The starting design is a nanobody against Protein RibT, with residues numbered sequentially along each chain rather than by an antibody scheme.

Target: MLIQYKKDFEKTTMGLLSYLPDFKNLDNLKDEMRLNQAKNDFQLFLYRNDESNIIGVIGTQNDDHFIVIRYLSLAPGYRDEEHERKILSDLKDNYPNKKITALPEFTYLLKLDKNND

Starting nanobody: EVQLVESGGGLVQPGGSLTLSCAASGFTISTSSMAWYRQAPGKKRELVAGVATSGKTNYMDSVKGRFTISRDNAKNSVYLQMNSLRAEDTAVYYCAAFIIGKSRRLYIYWGQGTLVTVSS

Predicted starting complex, target first:
């Protein structure tokens, strides 16, 4: 289940983002956190599993034609196709009237749900 | 000013081939993720293929094995080789650039499109 990022989750979110290569650089991670606080067209969602643990983060941007997946990070032990499908399905439910695309690095996610209406 | 200019579209018979080109200006493509999208009449724009900054390519299942995306950093250009064309490939094809600015804001730039018509 996706929930919107809140400041209370900052440390958990930074921990999940740090699994991504770009965010192993702390300056990049700090800049990303500032971007997501700017209340622009960027949104972070946290993924909560069936046991109510936060195990993932997905970053999105609202573009004229699409909701764009900027990145997805899952905690170790949860990096599988089933969790990725659930996250993508929940993301679609948050944007029922807009098509989802992704940065080329993450377009593999779009293949997990071929019914992209 | 960032600009993307597509070319190479045209009329082709089913089973034929075309090469689309995307010439970029105002930025260097080597540091950007690039993609081709298409839009058929009366339909929403859809991803076709992408190439990451790492050089990794991804294709939607409808075109995999028939289309090849490539980049030429020296010419600041991206290409889409389209083989075994089908009527359902008829669309306006758009080049897209994904540019991350200083604030880490993602900017998405689109070309004007080039029409590909696959018809007997």
């Amino acid at each position: 289940m996706l929930i919107q990022y809140k400041k209370d989750f900052e440390k958990t979110t930074m921990g999940l983002l740090s699994y991504l290569p770009d965010f192993k650089n702390l300056d990049n991670l700090k800049d990303e956190m500032r971007l997501n606080q700017a209340k622009n067209d960027f949104q972070l969602f946290l993924y909560r599993n069936d046991e109510s643990n936060i195990i993932g983060v997905i970053g999105t941007q609202n573009d004229d034609h699409f909701i764009v997946i900027r990145y997805l990070s899952l905690a170790p032990g949860y990096r599988d196709e089933e969790h990725e499908r659930k996250i993508l399905s929940d993301l679609k439910d948050n944007y029922p009237n807009k098509k989802i695309t992704a940065l080329p690095e993450f377009t593999y996610l779009l293949k997990l749900d071929k019914n992209n209406d | 000013e960032v600009q993307l200019v597509e070319s190479g579209g045209g009329l082709v018979q089913p089973g034929g081939s075309l090469t689309l080109s995307c010439a970029a200006s105002g930025f260097t493509i080597s540091t950007s993720s690039m993609a081709w999208y298409r839009q058929a009449p009366g339909k929403k724009r859809e991803l076709v293929a992408g190439v990451a900054t790492s050089g990794k390519t991804n294709y939607m299942d409808s075109v995999k094995g028939r289309f090849t995306i490539s980049r030429d950093n020296a010419k600041n250009s991206v290409y889409l080789q389209m083989n075994s064309l089908r009527a359902e490939d008829t669309a306006v094809y758009y080049c897209a650039a994904f540019i991350i600015g200083k604030s880490r804001r993602l900017y998405i730039y689109w070309g004007q499109g080039t029409l590909v018509t696959v018809s007997s």

The binder's CDR3 loop reaches the target's acidic Asp22, Glu32 and Asp41. CDR1 and CDR2 lie along target Pro104 to Lys111, while framework residues gather around target Phe66. All structures and outcomes here are computed, so real binding may differ.

Binder Arg104 in CDR3 forms salt bridges with target Asp22 and Glu32. What happens if we change Arg104 to Thr?

Result: The edit is predicted to be harmless, but without a gain the baseline stays. Threonine hydrogen-bonds to target Glu32 and retains a backbone bond to target Arg70, which may be enough.

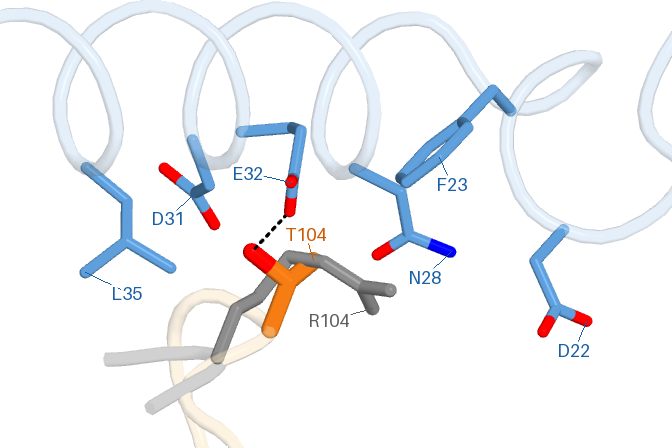
Arg104 to Thr, with the old side chain gray, the new one orange, and target residues including Asp22, Asn28 and Glu32 blue. In every panel, a dashed line is a polar contact in that particular model; the description keeps to bonds found in a majority of the models.

In CDR1, Ala35 only grazes target Pro104. How does Ala35 to His fare?

Result: Predicted binding is about level, so alanine stays. Histidine finds no lasting partner and the binder shifts, with new CDR3 contacts perhaps offsetting those its Ser33 loses.

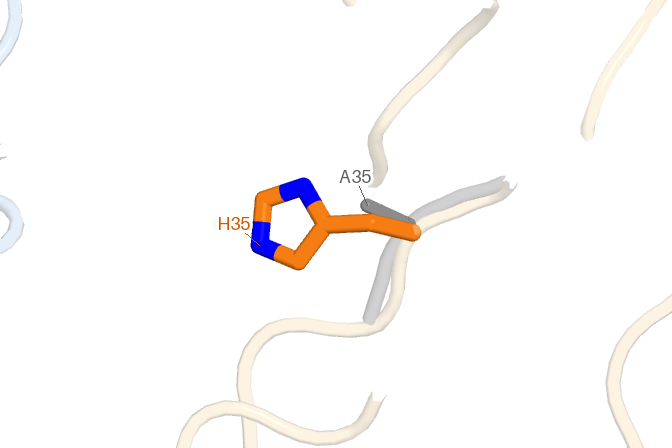
Ala35 to His, with the old binder laid onto the new pose.

Binder Phe98 rests against target Leu103 and Pro104. What do you expect from Phe98 to Asp?

Result: This is predicted to impair binding severely, and no reliable pose emerges. A charge probably makes a poor substitute for a ring on this nonpolar patch.

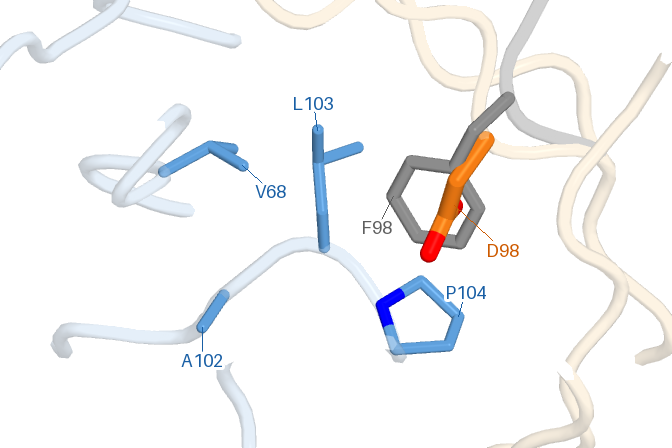
Phe98 to Asp, laid onto the earlier pose beside target Val68, Leu103 and Pro104.

Binder Ser33 touches target Pro104 and hydrogen-bonds to Glu105, while binder Arg105 pairs with target Asp41. What about Ser33 to Tyr together with Arg105 to Trp?

Result: The calculation strongly disfavors the pair and cannot place the binder with confidence. Either large ring might crowd the interface, but their effects cannot be separated.

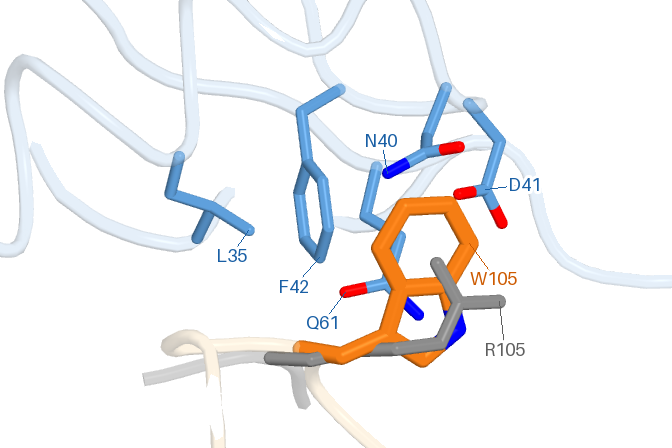
Arg105 to Trp, laid onto the earlier pose near target Leu35, Asp41 and Phe42.

Return to binder Arg104, bridging target Asp22 and Glu32. What does Arg104 to Lys do?

Result: This design is expected to be a much weaker binder. Lysine pairs with target Asp31 instead, losing the links to Glu32 and Arg70. Since threonine keeps both, those bonds seem to matter more than positive charge.

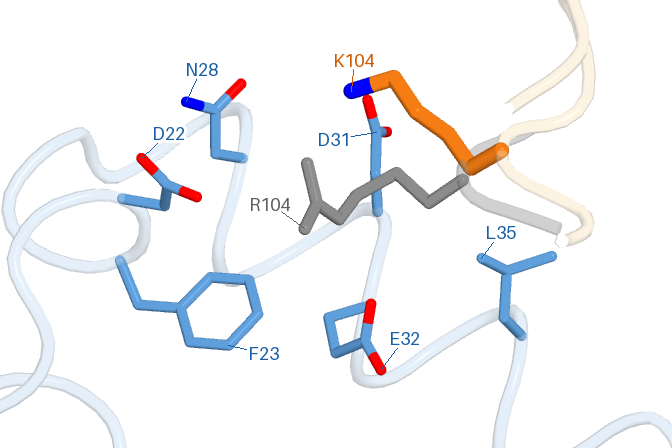
Arg104 to Lys among target Asp22, Asp31 and Glu32.

Besides pairing with target Asp41, binder Arg105 leans on target Phe42. How does Arg105 to Tyr compare?

Result: It is predicted to improve binding greatly and becomes the baseline. Tyrosine hydrogen-bonds to target Asp41 and lies against Leu35 and Gln61. A ring with a polar tip probably suits this mixed surface.

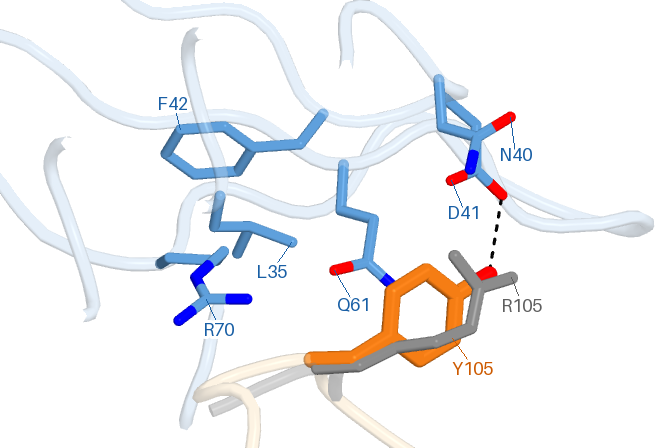
Arg105 to Tyr beside target Leu35, Asp41 and Gln61.

Binder Tyr59 now brushes target Lys111, and binder Arg104 still holds its two acidic partners. What follows from Tyr59 to Trp plus Arg104 to Ser?

Result: The design is far inferior by the score. Trp59 makes a backbone bond to target Lys111, while Ser104 keeps only its backbone bond to target Arg70. Losing target Glu32 is a plausible cause, though the tryptophan may contribute.

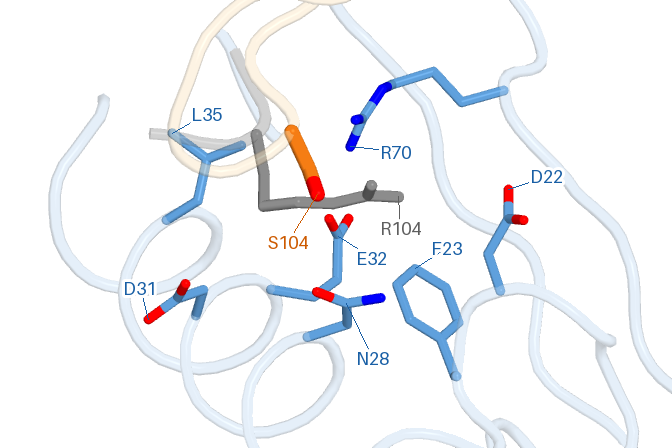
Arg104 to Ser near target Asp22, Glu32 and Arg70.

Binder Tyr105 contacts target Leu35, Asp41 and Gln61. Where does Tyr105 to Gly leave us?

Result: The edit is predicted to be very harmful. Glycine hardly reaches target Leu35 and Phe42, suggesting that the tyrosine's packing and hydrogen bond matter. It may also loosen the loop.

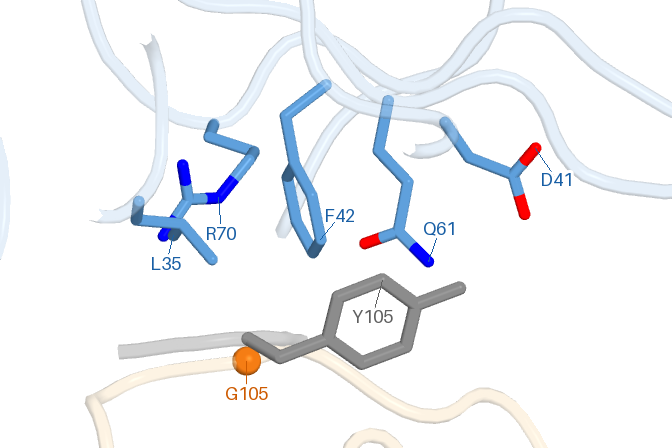
Tyr105 to Gly with target Leu35, Asp41 and Phe42.

In CDR2, Thr53 skims target Glu105, and Asn58 hydrogen-bonds to target Thr107 and the Pro104 backbone. What if we combine Thr53 to Arg and Asn58 to Asp?

Result: The pair is predicted to be helpful, and both edits join the baseline. Arg53 forms salt bridges with target Asp22 and Glu105. Asp58 pairs with target Lys111 and hydrogen-bonds to Thr107 and the Tyr108 backbone. Complementary charges likely explain the gain, though neither edit can be credited alone.

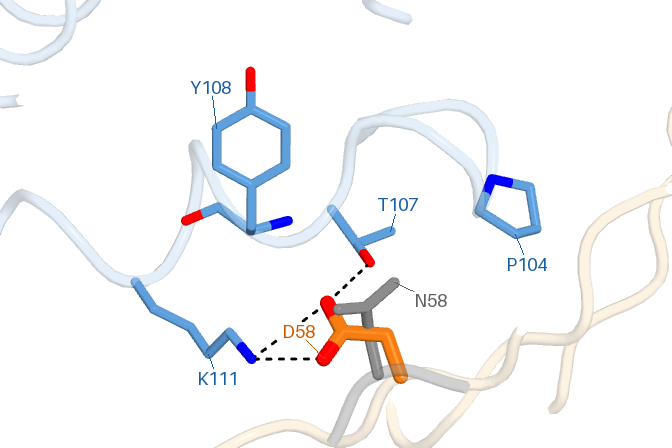
Asn58 to Asp beside target Thr107, Tyr108 and Lys111.

Also in CDR2, Lys56 has no consistent target partner. Does Lys56 to Arg matter?

Result: The calculation is indifferent, and lysine stays. Arginine finds no partner either, which probably explains the tie.

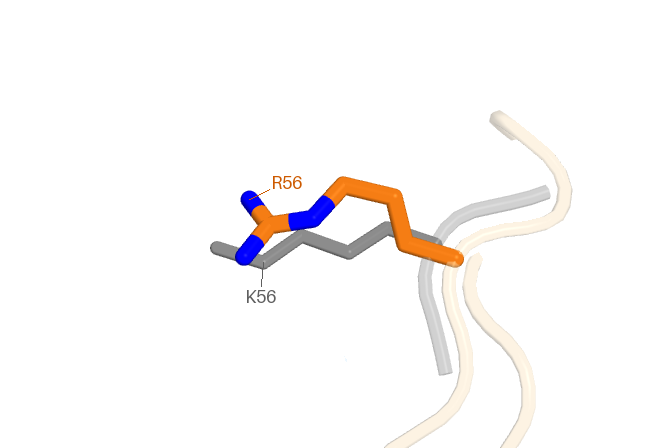
Lys56 to Arg, with no target residue near enough to draw.

Ser103 in CDR3 lightly touches target Asp31 and Leu35. What would Ser103 to Thr bring?

Result: Expected binding scarcely changes, so the baseline holds. Threonine makes the same faint contacts, its extra methyl apparently adding little.

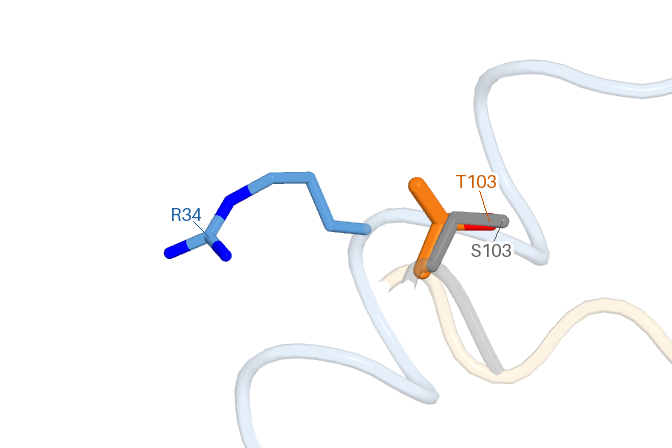
Ser103 to Thr near target Arg34.

Binder Leu106 sits against target Arg70 and Leu103, its backbone bonded to target Gln61. How about Leu106 to Phe?

Result: The designs are about equal by the score, and leucine remains. The ring adds contact with target Tyr71, but the Gln61 bond goes, as does the bridge from binder Arg104 to target Asp22. Gains and losses may cancel.

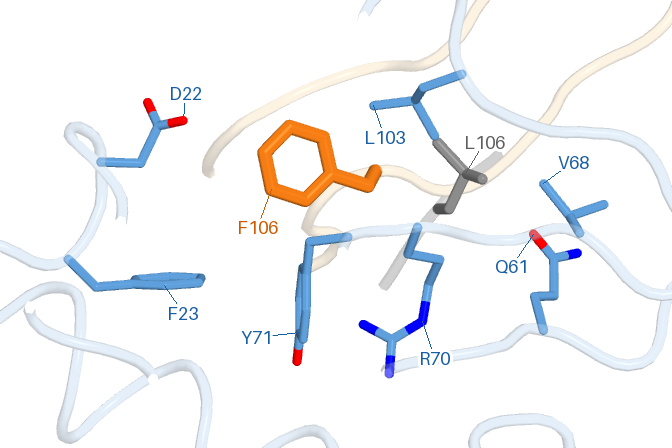
Leu106 to Phe among target Arg70, Tyr71 and Leu103.

Binder Phe98 covers target Leu103 and Pro104, and binder Arg104 faces target Asp22 and Glu32. What comes of Phe98 to Pro with Arg104 to Glu?

Result: A far weaker binder is expected, with no dependable pose. Proline removes the aromatic ring and glutamate may repel the target's acids, so either could be responsible.

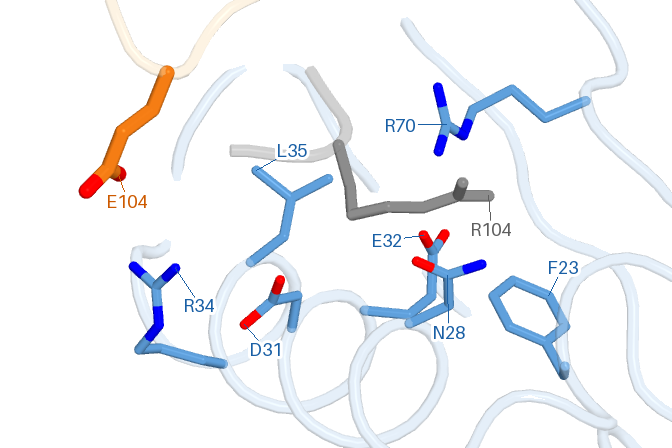
Arg104 to Glu, laid onto the earlier pose near target Asp31, Glu32 and Arg70.

Binder Asp58 bonds to target Thr107, Tyr108 and Lys111, while binder Ser103 grazes target Asp31 and Leu35. How do Asp58 to Leu and Ser103 to Val fare together?

Result: They are predicted to impair binding sharply. Leu58 lies against target Thr107 and Tyr108 without the hydrogen bonds or salt bridge, and Val103 remains peripheral. The lost polar bonds are the likelier cause, although this design cannot isolate them.

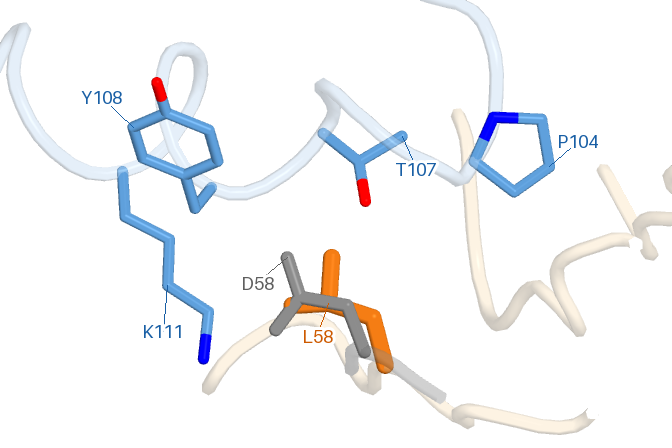
Asp58 to Leu beside target Thr107, Tyr108 and Lys111.

In CDR2, Gly50 just reaches target Pro104, and the Tyr59 backbone bonds to target Lys111. What is your guess for Gly50 to Asp with Tyr59 to Lys?

Result: This design is heavily disfavored by the calculation. Neither new residue holds a contact, the pose moves, and binder Ser33 and Tyr37 lose their hydrogen bonds. An acid beside nonpolar target Pro104, or a lysine near target Lys111, might drive the shift.

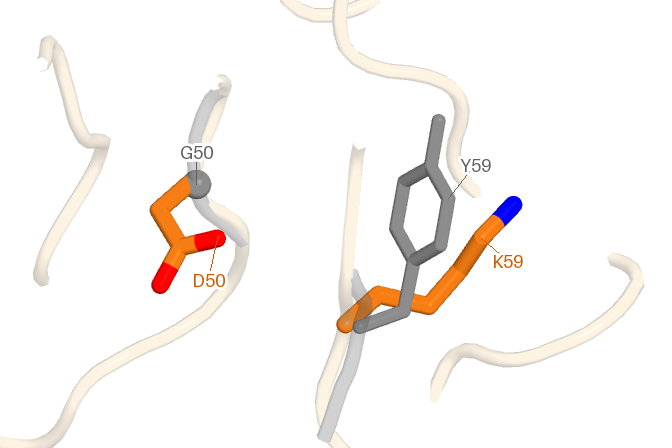
Gly50 to Asp and Tyr59 to Lys, with the old binder laid onto the new pose.

Binder Val51 has only a glancing contact with target Pro104. What does Val51 to Tyr change?

Result: The edit is predicted to be neutral and is not kept. Tyrosine touches the same proline just as lightly, so its ring probably points elsewhere.

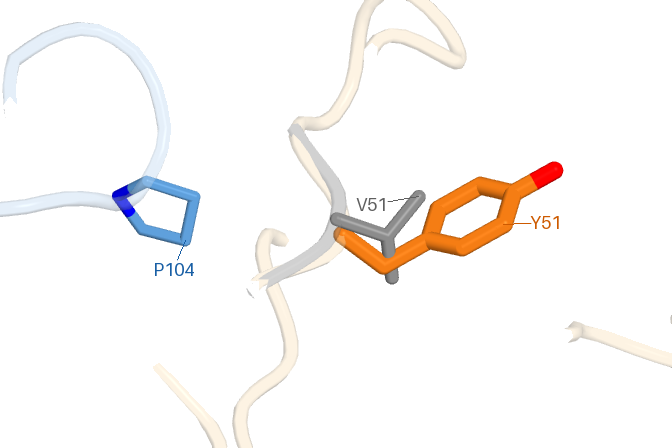
Val51 to Tyr near target Pro104.

Consider binder Ser103 again, at the fringe of target Asp31 and Leu35. What happens with Ser103 to Phe?

Result: The calculation shows no clear preference, so serine stays. Even this ring makes only slight contact with those residues, suggesting an exposed position with room to spare.

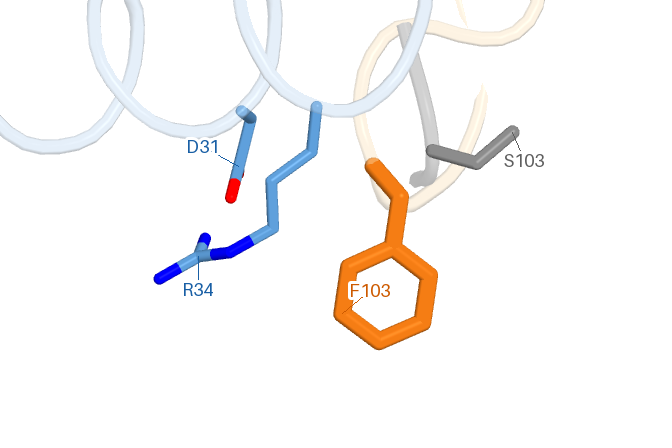
Ser103 to Phe near target Asp31 and Arg34.

Binder Met34 and Gly50 each brush target Pro104. What about Met34 to Val with Gly50 to Ala?

Result: The pair is predicted to be harmless but is not carried forward. Ala50 settles against the proline while Val34 stays marginal, and the added contact seems too small to matter.

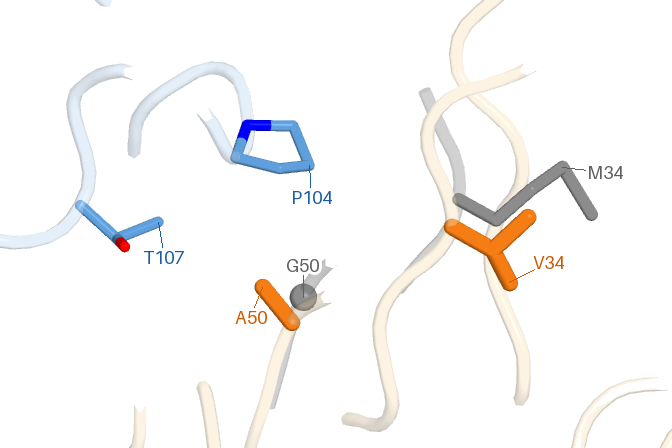
Met34 to Val and Gly50 to Ala near target Pro104 and Thr107.

The best design overall carries Arg105 to Tyr, Thr53 to Arg and Asn58 to Asp. Its interface is confidently modelled, and it is expected to be a much stronger binder than the start.

Final nanobody: EVQLVESGGGLVQPGGSLTLSCAASGFTISTSSMAWYRQAPGKKRELVAGVARSGKTDYMDSVKGRFTISRDNAKNSVYLQMNSLRAEDTAVYYCAAFIIGKSRYLYIYWGQGTLVTVSS

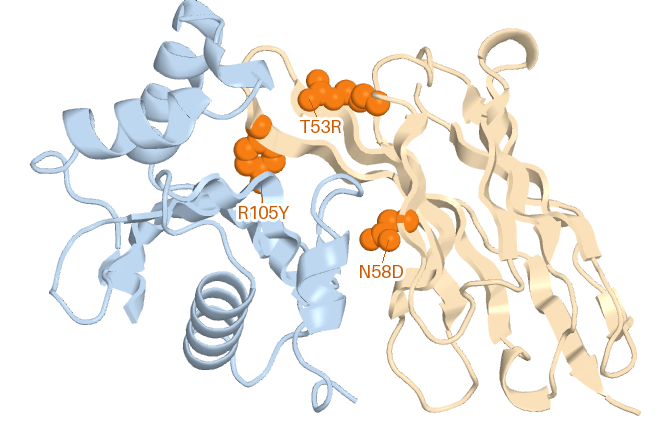
The final complex, with the target pale blue, the binder pale orange and the side chains that differ from the start as orange spheres.

So what does RibT want from a binder? In CDR3, the predictions favor phenylalanine at 98 over target Leu103 and Pro104, a side chain at 104 that engages target Glu32, as arginine and threonine do, and tyrosine at 105 to combine packing with a bond to target Asp41. In CDR2, they favor Arg53 and Asp58 together, each facing opposite charge. Binder positions 51, 56 and 103 tolerate the single edits tried but gain nothing.

The predictions argue against aspartate at binder position 98, lysine at 104 and glycine at 105. Less certainly, since the edits come in pairs, they also discourage losing the polar bonds at 58, adding charge at 50 and 59, and combining tyrosine at 33 with tryptophan at 105.